An arginine sits on a helix of the target, a YcfA family protein from Cyanophyceae, offering a binder both a positive charge and a long side chain to lean on. The same helix displays leucines and lysines, and a nearby loop leaves some of its backbone open to hydrogen bonds.

The target sequence is: MPKKIRELKLMLLKAGFELIPKRGKGSHAIYQYPGTTIRVNLPGKDGSDAKPYSEKQVKQAIQRAKNES

The starting design is a helical minibinder of 79 residues: QHPRIKRKYIRKLRRRKKENPELASQYDWAISAIKNLSAEQILDIIVGNPKIMETMSDDVLDLITEYLEEAFLDERKNS

Modelled complex:
């Protein structure tokens, strides 16, 4: 089964990413690795299925954060 | 370490428990976790036990995720 957006959020938090506080309306969450330009945008509600692109983006961002730290 | 954030989410969980008594044990688990564990410990438990994500209701998991997002953000602002 595909991962939920919620699961991707938890993976990012575990890796040390932080949620960027929202401005205005939107259904997406943006995470950034502190001290870097590495950001991940997760469109969709927490309980919805993540698209394969979002799973790849999360995995790649986590790997980049490991390489740059 | 996040007494206001903990109180906010414990209140939400207690309200949702009242509205969803068939899931009371899941809400009690979340309330106990927030009271007794750090945000990092809660995250480690959920990530390390995939059955929690598979079996716990979306309602409880959404509230825990929101709590963790606020708690970790608060730790960054105050560090």
């Amino acid at each position: 089964m595909p991962k939920k957006i919620r699961e991707l959020k938890l993976m990012l938090l575990k890796a040390g990413f932080e949620l960027i506080p929202k401005r205005g309306k939107g259904s997406h969450a943006i995470y950034q690795y502190p001290g870097t330009t590495i950001r991940v945008n997760l469109p969709g509600k927490d309980g919805s299925d993540a698209k394969p692109y979002s799973e790849k983006q999360v995995k790649q961002a986590i790997q980049r954060a490991k390489n740059e730290s | 370490q996040h007494p206001r954030i903990k109180r906010k989410y414990i209140r939400k969980l207690r309200r949702r428990k009242k509205e969803n008594p068939e899931l009371a044990s899941q809400y009690d688990w979340a309330i106990s976790a927030i009271k007794n564990l750090s945000a990092e410990q809660i995250l480690d438990i959920i990530v390390g036990n995939p059955k929690i994500m598979e079996t716990m209701s979306d309602d409880v998991l959404d509230l825990i995720t929101e709590y963790l997002e606020e708690a970790f953000l608060d730790e960054r602002k105050n560090s």

Nothing here is measured in a lab: the structures are computed, and so is the effect of every mutation.

That arginine is target R6, and it starts out in salt bridges with binder D58 and D62. Both belong to the binder's fifth helix, which runs on past target K9 and Y31 to the loop holding E18, L19 and P21. The binder's third and fourth helices cover target E7, L10, L13 and K14. Each variant is made from the best design so far, called the reference, and compared with it. Mutations are always in the binder.

V47L lengthens a valine in the third helix that only grazes target L10. The change is predicted to help binding, and it becomes part of the reference. The leucine rests against target L10, M11 and K14. Nearby, binder I46 settles onto target L10 and binder E40 forms a salt bridge with target K14. The extra reach probably lets leucine cover a greasy patch that valine falls short of.

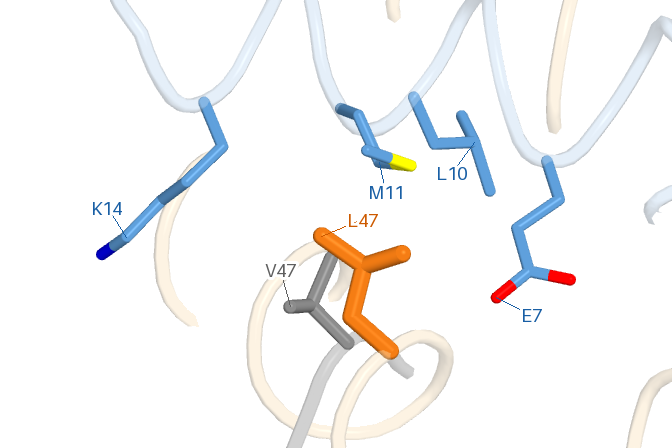
V47L beside target E7, L10, M11 and K14, with the old side chain in gray, the new one in orange and target residues in blue. Dashes in these pictures mark polar contacts in a single prediction; only those that persist from model to model count as bonds in the text.

D58G and F72N replace an aspartate paired with target R6 and a phenylalanine lying against target L13. Relative to the reference, the pair weakens the predicted association and is set aside. G58 hardly reaches the arginine, while N72 contacts target L13 and E18 and hydrogen bonds to the backbone of target L19. A salt bridge and an aromatic ring disappear together, so the cost cannot be assigned to either.

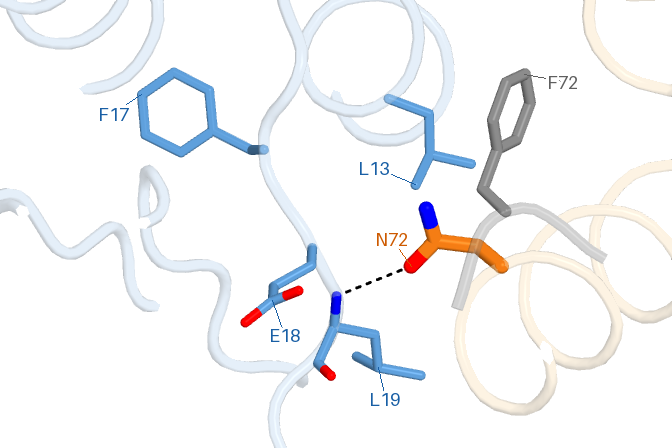
F72N with target L13, F17, E18 and L19.

Another variant combines A33L, D44E, F72N and R76Q. In the reference, A33 has no lasting target contact, D44 pairs with target K14, F72 meets target L13, and R76 pairs with target E18 while touching P34. With the reference as the baseline, the set raises predicted affinity, and all four mutations carry forward.

N72 and Q76 now both hydrogen bond to the backbone of target L19, and binder L73 gains contact with that residue too. E44 leans on target K14 without the salt bridge, and L33 stays out of the interface. Amide side chains suit an exposed loop backbone, which may explain the gain, though no single mutation can take the credit.

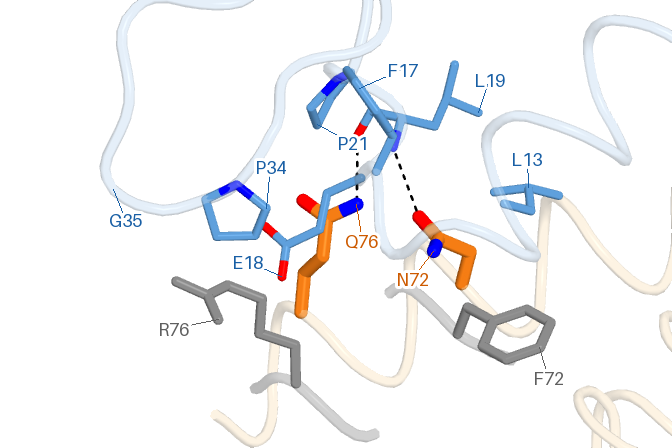
R76Q and F72N with target residues including L13, E18, L19 and P34.

N72S shortens the asparagine that touches target L13 and bonds to the backbone of target L19. Carrying it, the modelled complex appears far less stable than the reference, so N72 stays. Serine only brushes target L13, F17 and E18, and binder Q76 loses its backbone bond as well. Being polar is apparently not enough here, since the side chain must also reach the loop.

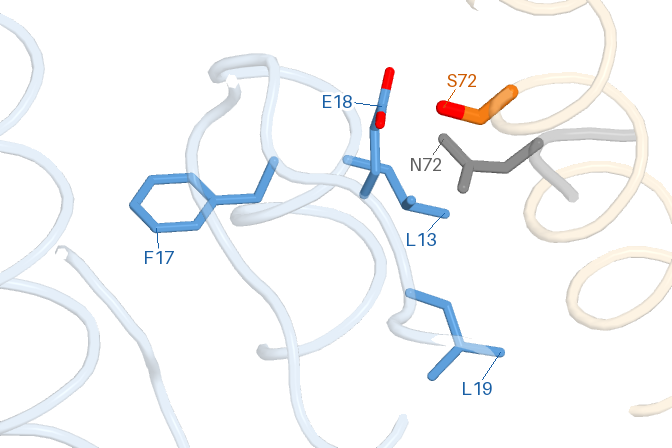
N72S with target L13, F17, E18 and L19.

L73A trims a leucine that sits against target L19 and P21. When introduced into this binder, it is predicted to impair binding severely, and it is dropped. Alanine makes no lasting contact, and binder N72 loses its bond to the target L19 backbone. The leucine's nonpolar contact likely helps hold this end of the helix where the neighboring hydrogen bond can form.

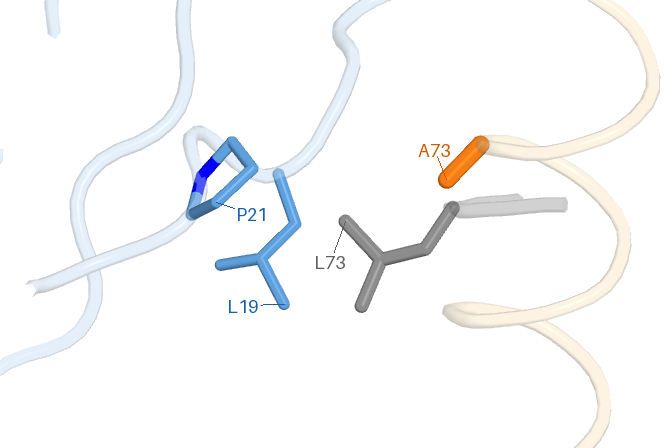
L73A with target L19 and P21.

D62Y replaces an aspartate that forms a salt bridge with target R6 but also lies near the like charge of target D46. Against the reference, the prediction comes out far worse, and D62 is kept. Tyrosine makes only glancing contact with those two target residues. The attraction to the arginine seems to be worth much more than any relief from the nearby acid.

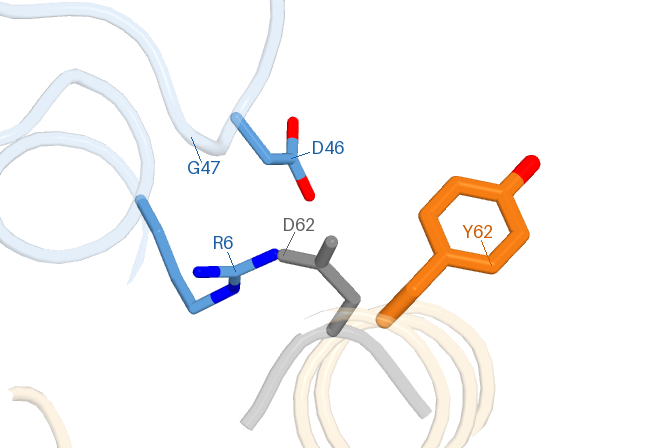
D62Y with target R6, D46 and G47.

T65H and L73W put rings at two positions on the fifth helix. T65 lightly touches target R6, L10 and D46, and L73 covers target L19 and P21. The double change is predicted to hurt binding badly and is discarded. The binder can no longer be placed reliably on the target, so there are no new contacts to interpret. Crowding is plausible, but either ring could be responsible.

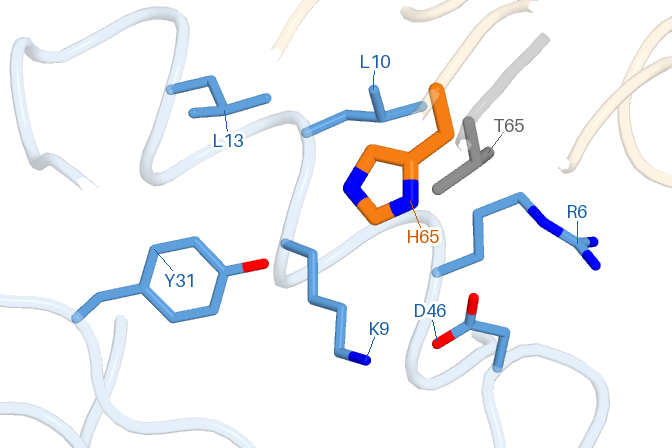
T65H with target residues including R6, K9, L10 and D46.

L47W, L61D, D62N and Q76Y come as a group. L47 covers target L10, M11 and K14, L61 and D62 both engage target R6, and Q76 holds target E18 and the L19 backbone. Relative to the reference, the group greatly weakens the predicted association, and none of it is kept. No trustworthy bound arrangement emerges. With the greasy patch, the arginine and the loop all facing new partners, the cause cannot be narrowed down.

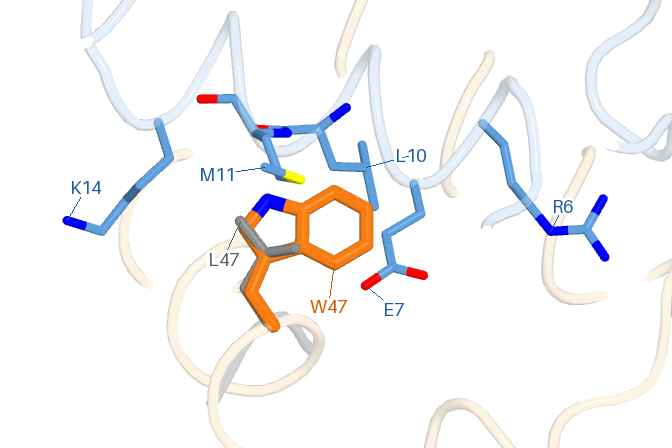
L47W, with the variant laid onto the earlier design's pose, near target R6, E7, L10, M11 and K14.

M53Y swaps out a fourth-helix methionine lying on target E7 and L10, while Q76R restores the original arginine in place of the glutamine at target E18 and L19. Taking the reference as the baseline, the pair sharply lowers predicted affinity and is rejected. The binder's position is again too uncertain for contacts to explain the result. Arginine at 76 is compatible with the starting complex, so it would be hasty to blame it alone.

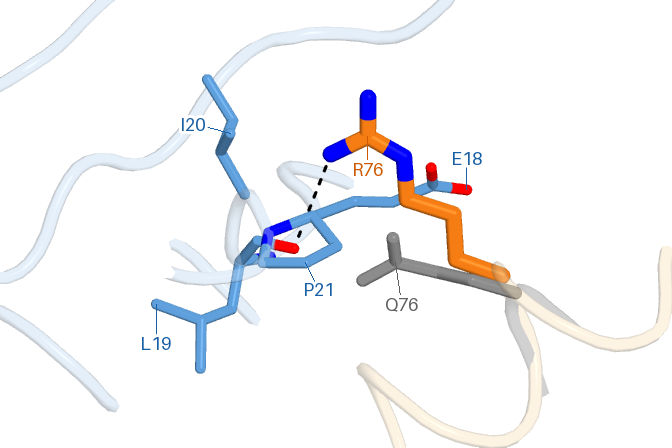
Q76R with target E18, L19, I20 and P21.

M53W changes only that methionine next to target E7 and L10. With the tryptophan, the modelled complex appears less stable than the reference, and M53 remains. The ring touches target R6, E7 and L10, and binder L68 gains contact with target L10, so lost contact does not explain the decline. A flexible methionine may simply fit this surface more comfortably than a broad, rigid ring.

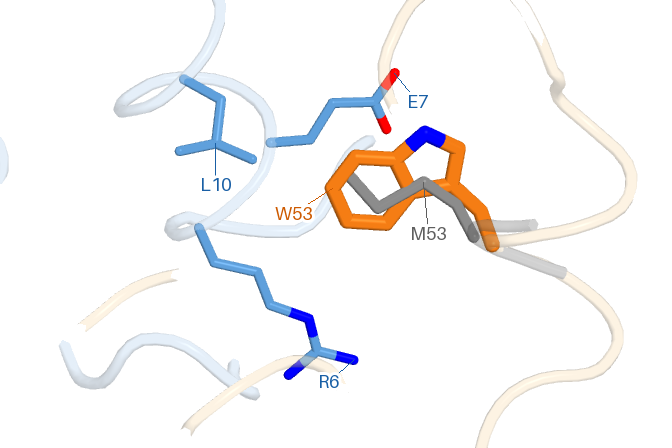
M53W with target R6, E7 and L10.

The next variant carries L43M, E69Y, N72V and Q76T. L43 lies across target L10, L13 and K14. E69 forms a salt bridge with target K9, hydrogen bonds to target Y31 and touches target L19, whose backbone N72 and Q76 hold. In this binder, the combination is expected to impair binding severely, and the reference stands.

The salt bridge and those hydrogen bonds all vanish, M43 misses target L10, and binder L73 comes away from target L19 and P21. Losing the grip on the loop is a likely cause, though the four effects cannot be separated.

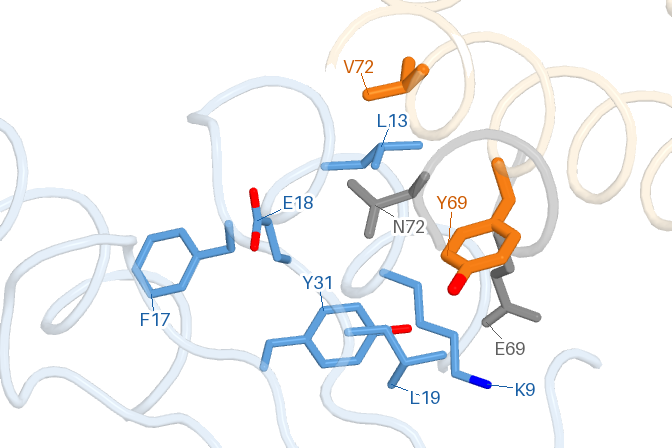
E69Y and N72V with target K9, L13, F17, E18, L19 and Y31.

I46F enlarges a third-helix isoleucine that just skims target L10, and L73Y replaces the leucine on target L19 and P21. The computed verdict against the reference is worse, so neither is adopted. F46 makes fuller contact with target L10, but Y73 shifts to target E18. Binder N72 and Q76 both let go of the target L19 backbone, with Q76 bonding to the backbone of target G16 instead. The rearranged loop contacts may outweigh whatever the phenylalanine adds.

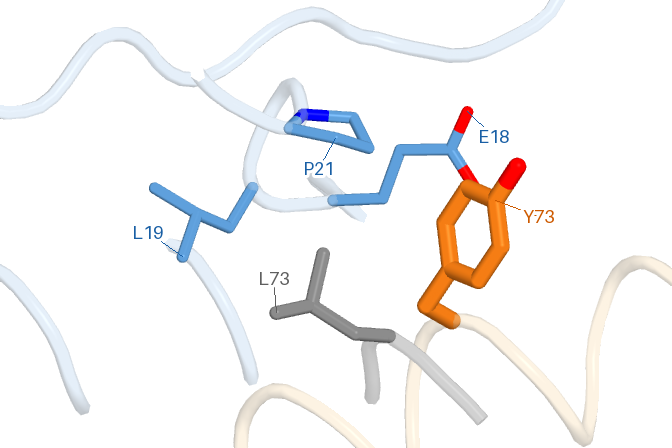
L73Y with target E18, L19 and P21.

E44W, L47I, M53R and Q76H span the interface. Beforehand, E44 touches target K14, L47 meets target L10, M11 and K14, M53 meets target E7 and L10, and Q76 engages target E18 and L19. The change is predicted to hurt binding greatly and is not retained.

W44 still touches target K14, but I47 loses target M11 and R53 loses target L10. H76 hydrogen bonds to target E18 in place of the L19 backbone. Thinner nonpolar cover and a changed hold on the loop could both contribute.

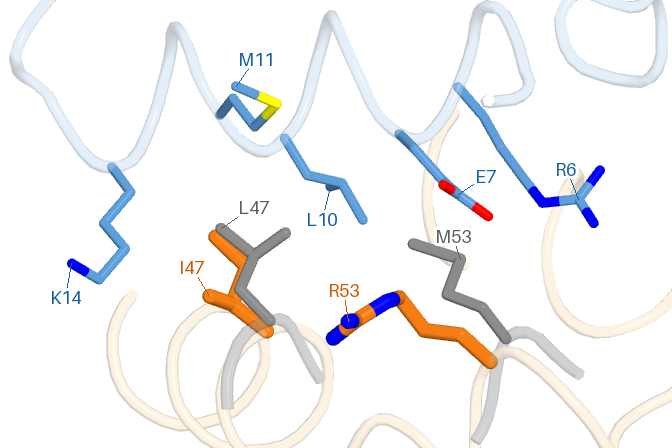
L47I and M53R with target R6, E7, L10, M11 and K14.

E44L and E69W remove two glutamates, one resting on target K14 and the other bonded to target K9 and Y31. Relative to the reference, they weaken the predicted association by a wide margin, so both glutamates stay. L44 keeps the lysine contact, and W69 spreads over target K9, L13, E18, L19 and Y31 without the former polar bonds. Binder N72 loses its backbone bond and binder L73 leaves the loop. The bulky ring may be displacing its neighbors, although E44L is not tested separately.

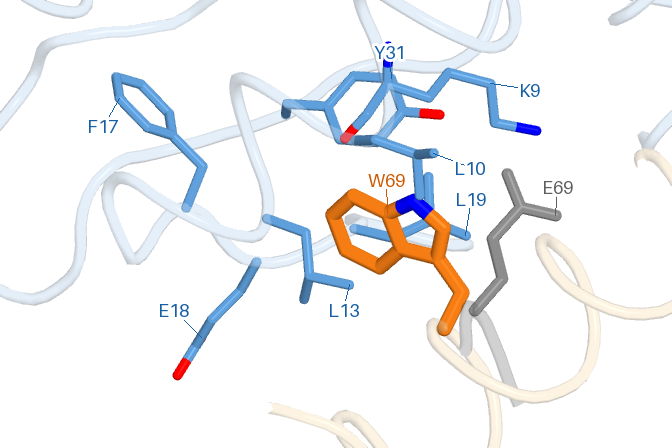
E69W with target residues including K9, L13, E18, L19 and Y31.

Q76V alone replaces the glutamine that lies along target E18 and bonds to the backbone of target L19. From the reference baseline, predicted affinity falls steeply, and Q76 is kept. Valine still touches target E18, but its side chain cannot form a hydrogen bond. With no other contacts changing, this is the cleanest hint that the backbone bond matters, though valine's poorer fit in helices may add to the cost.

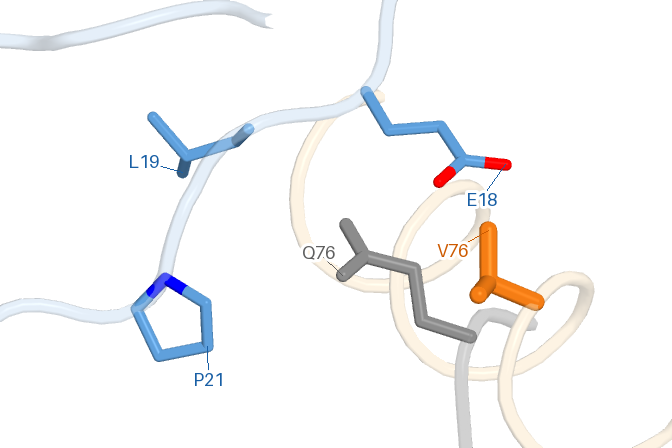
Q76V with target E18, L19 and P21.

A71V enlarges a fifth-helix alanine that has no lasting contact with the target. Carrying it, the modelled complex appears more stable than the reference, and this variant takes over that role. The valine makes no lasting target contact either, so the interface offers no explanation. It could improve packing within the binder, but that is a guess.

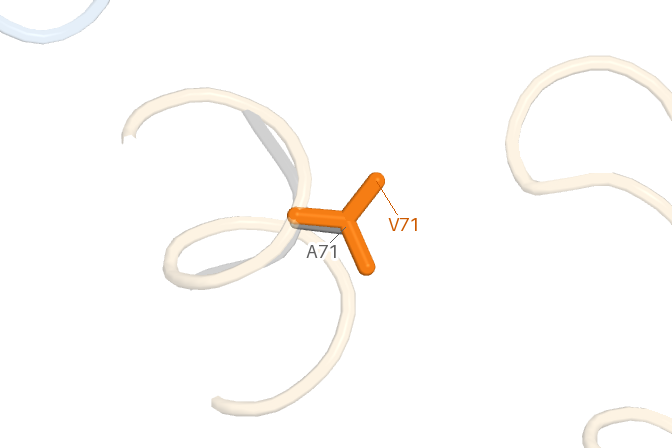
A71V, with no target residue close enough to be drawn.

T55K and D58G change a fourth-helix threonine with no regular target partner and the aspartate paired with target R6. Introduced into this binder, they improve predicted binding, and both carry forward. K55 finds no steady partner and G58 scarcely touches the arginine, so the contacts do not account for the gain. D58G also appeared in an earlier losing pair, which suggests that its salt bridge is dispensable in some settings, without showing that glycine itself helps.

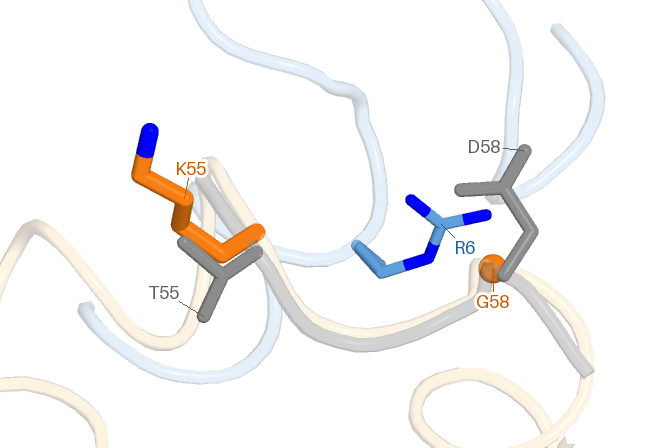
D58G and T55K with target R6.

E44D returns the glutamate resting on target K14 to the original aspartate. Compared with the reference, the prediction is about equivalent, and E44 stays. The aspartate regains a salt bridge with target K14. Charge pairs at a protein surface compete with water, which may be why either acid serves.

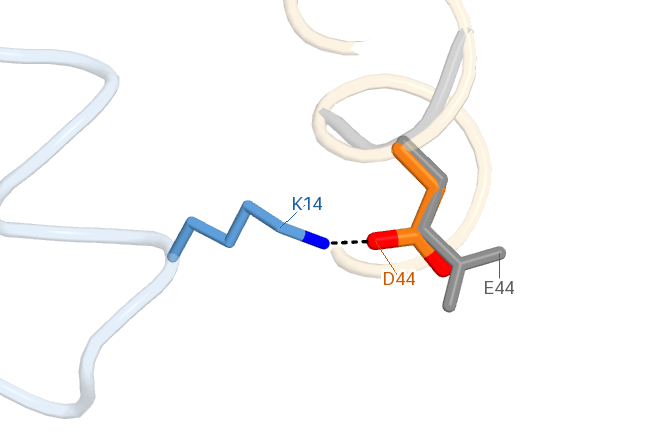
E44D with target K14.

The best design overall carries A33L, D44E, V47L, T55K, D58G, A71V, F72N and R76Q. It is predicted to bind far better than the starting design, and its interface is modelled with confidence.

Its sequence is: QHPRIKRKYIRKLRRRKKENPELASQYDWAISLIKNLSAEQILEIILGNPKIMEKMSGDVLDLITEYLEEVNLDEQKNS

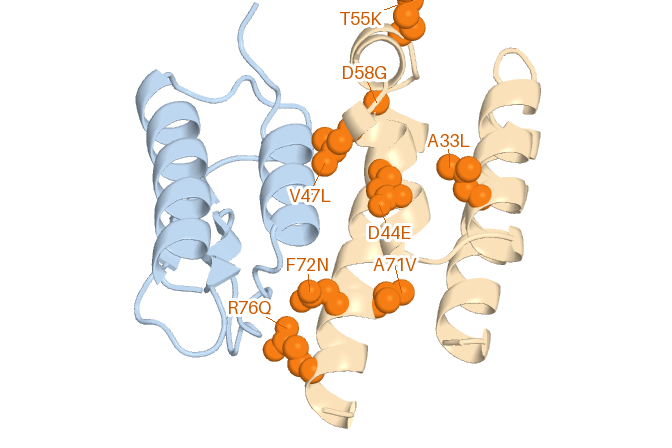
The whole final complex, with the target in pale blue, the binder in pale orange and side chains that differ from the start as orange spheres.

Along the target helix, the predictions favor medium-sized nonpolar side chains: binder L43 and L47 over the patch formed by target L10, M11, L13 and K14, and a flexible methionine at 53. Around target R6, they favor keeping binder D62, with L61 alongside. The acid at binder 58 can be given up, at least together with T55K, and either acid works at 44. Valine at 71 is preferred to alanine for reasons the contacts do not reveal.

Toward the target loop, the predictions favor a glutamate at binder 69 for target K9 and Y31, amides at 72 and 76 that reach the backbone of target L19, and a leucine at 73 against target L19 and P21. They argue against shortening binder 72, 73 or 76, and against large rings at 53 or 62. Rings at 65, 69 and 73 also fare poorly, though only tested alongside other mutations. In these models, touching more of the target is no substitute for a side chain of suitable length and chemistry.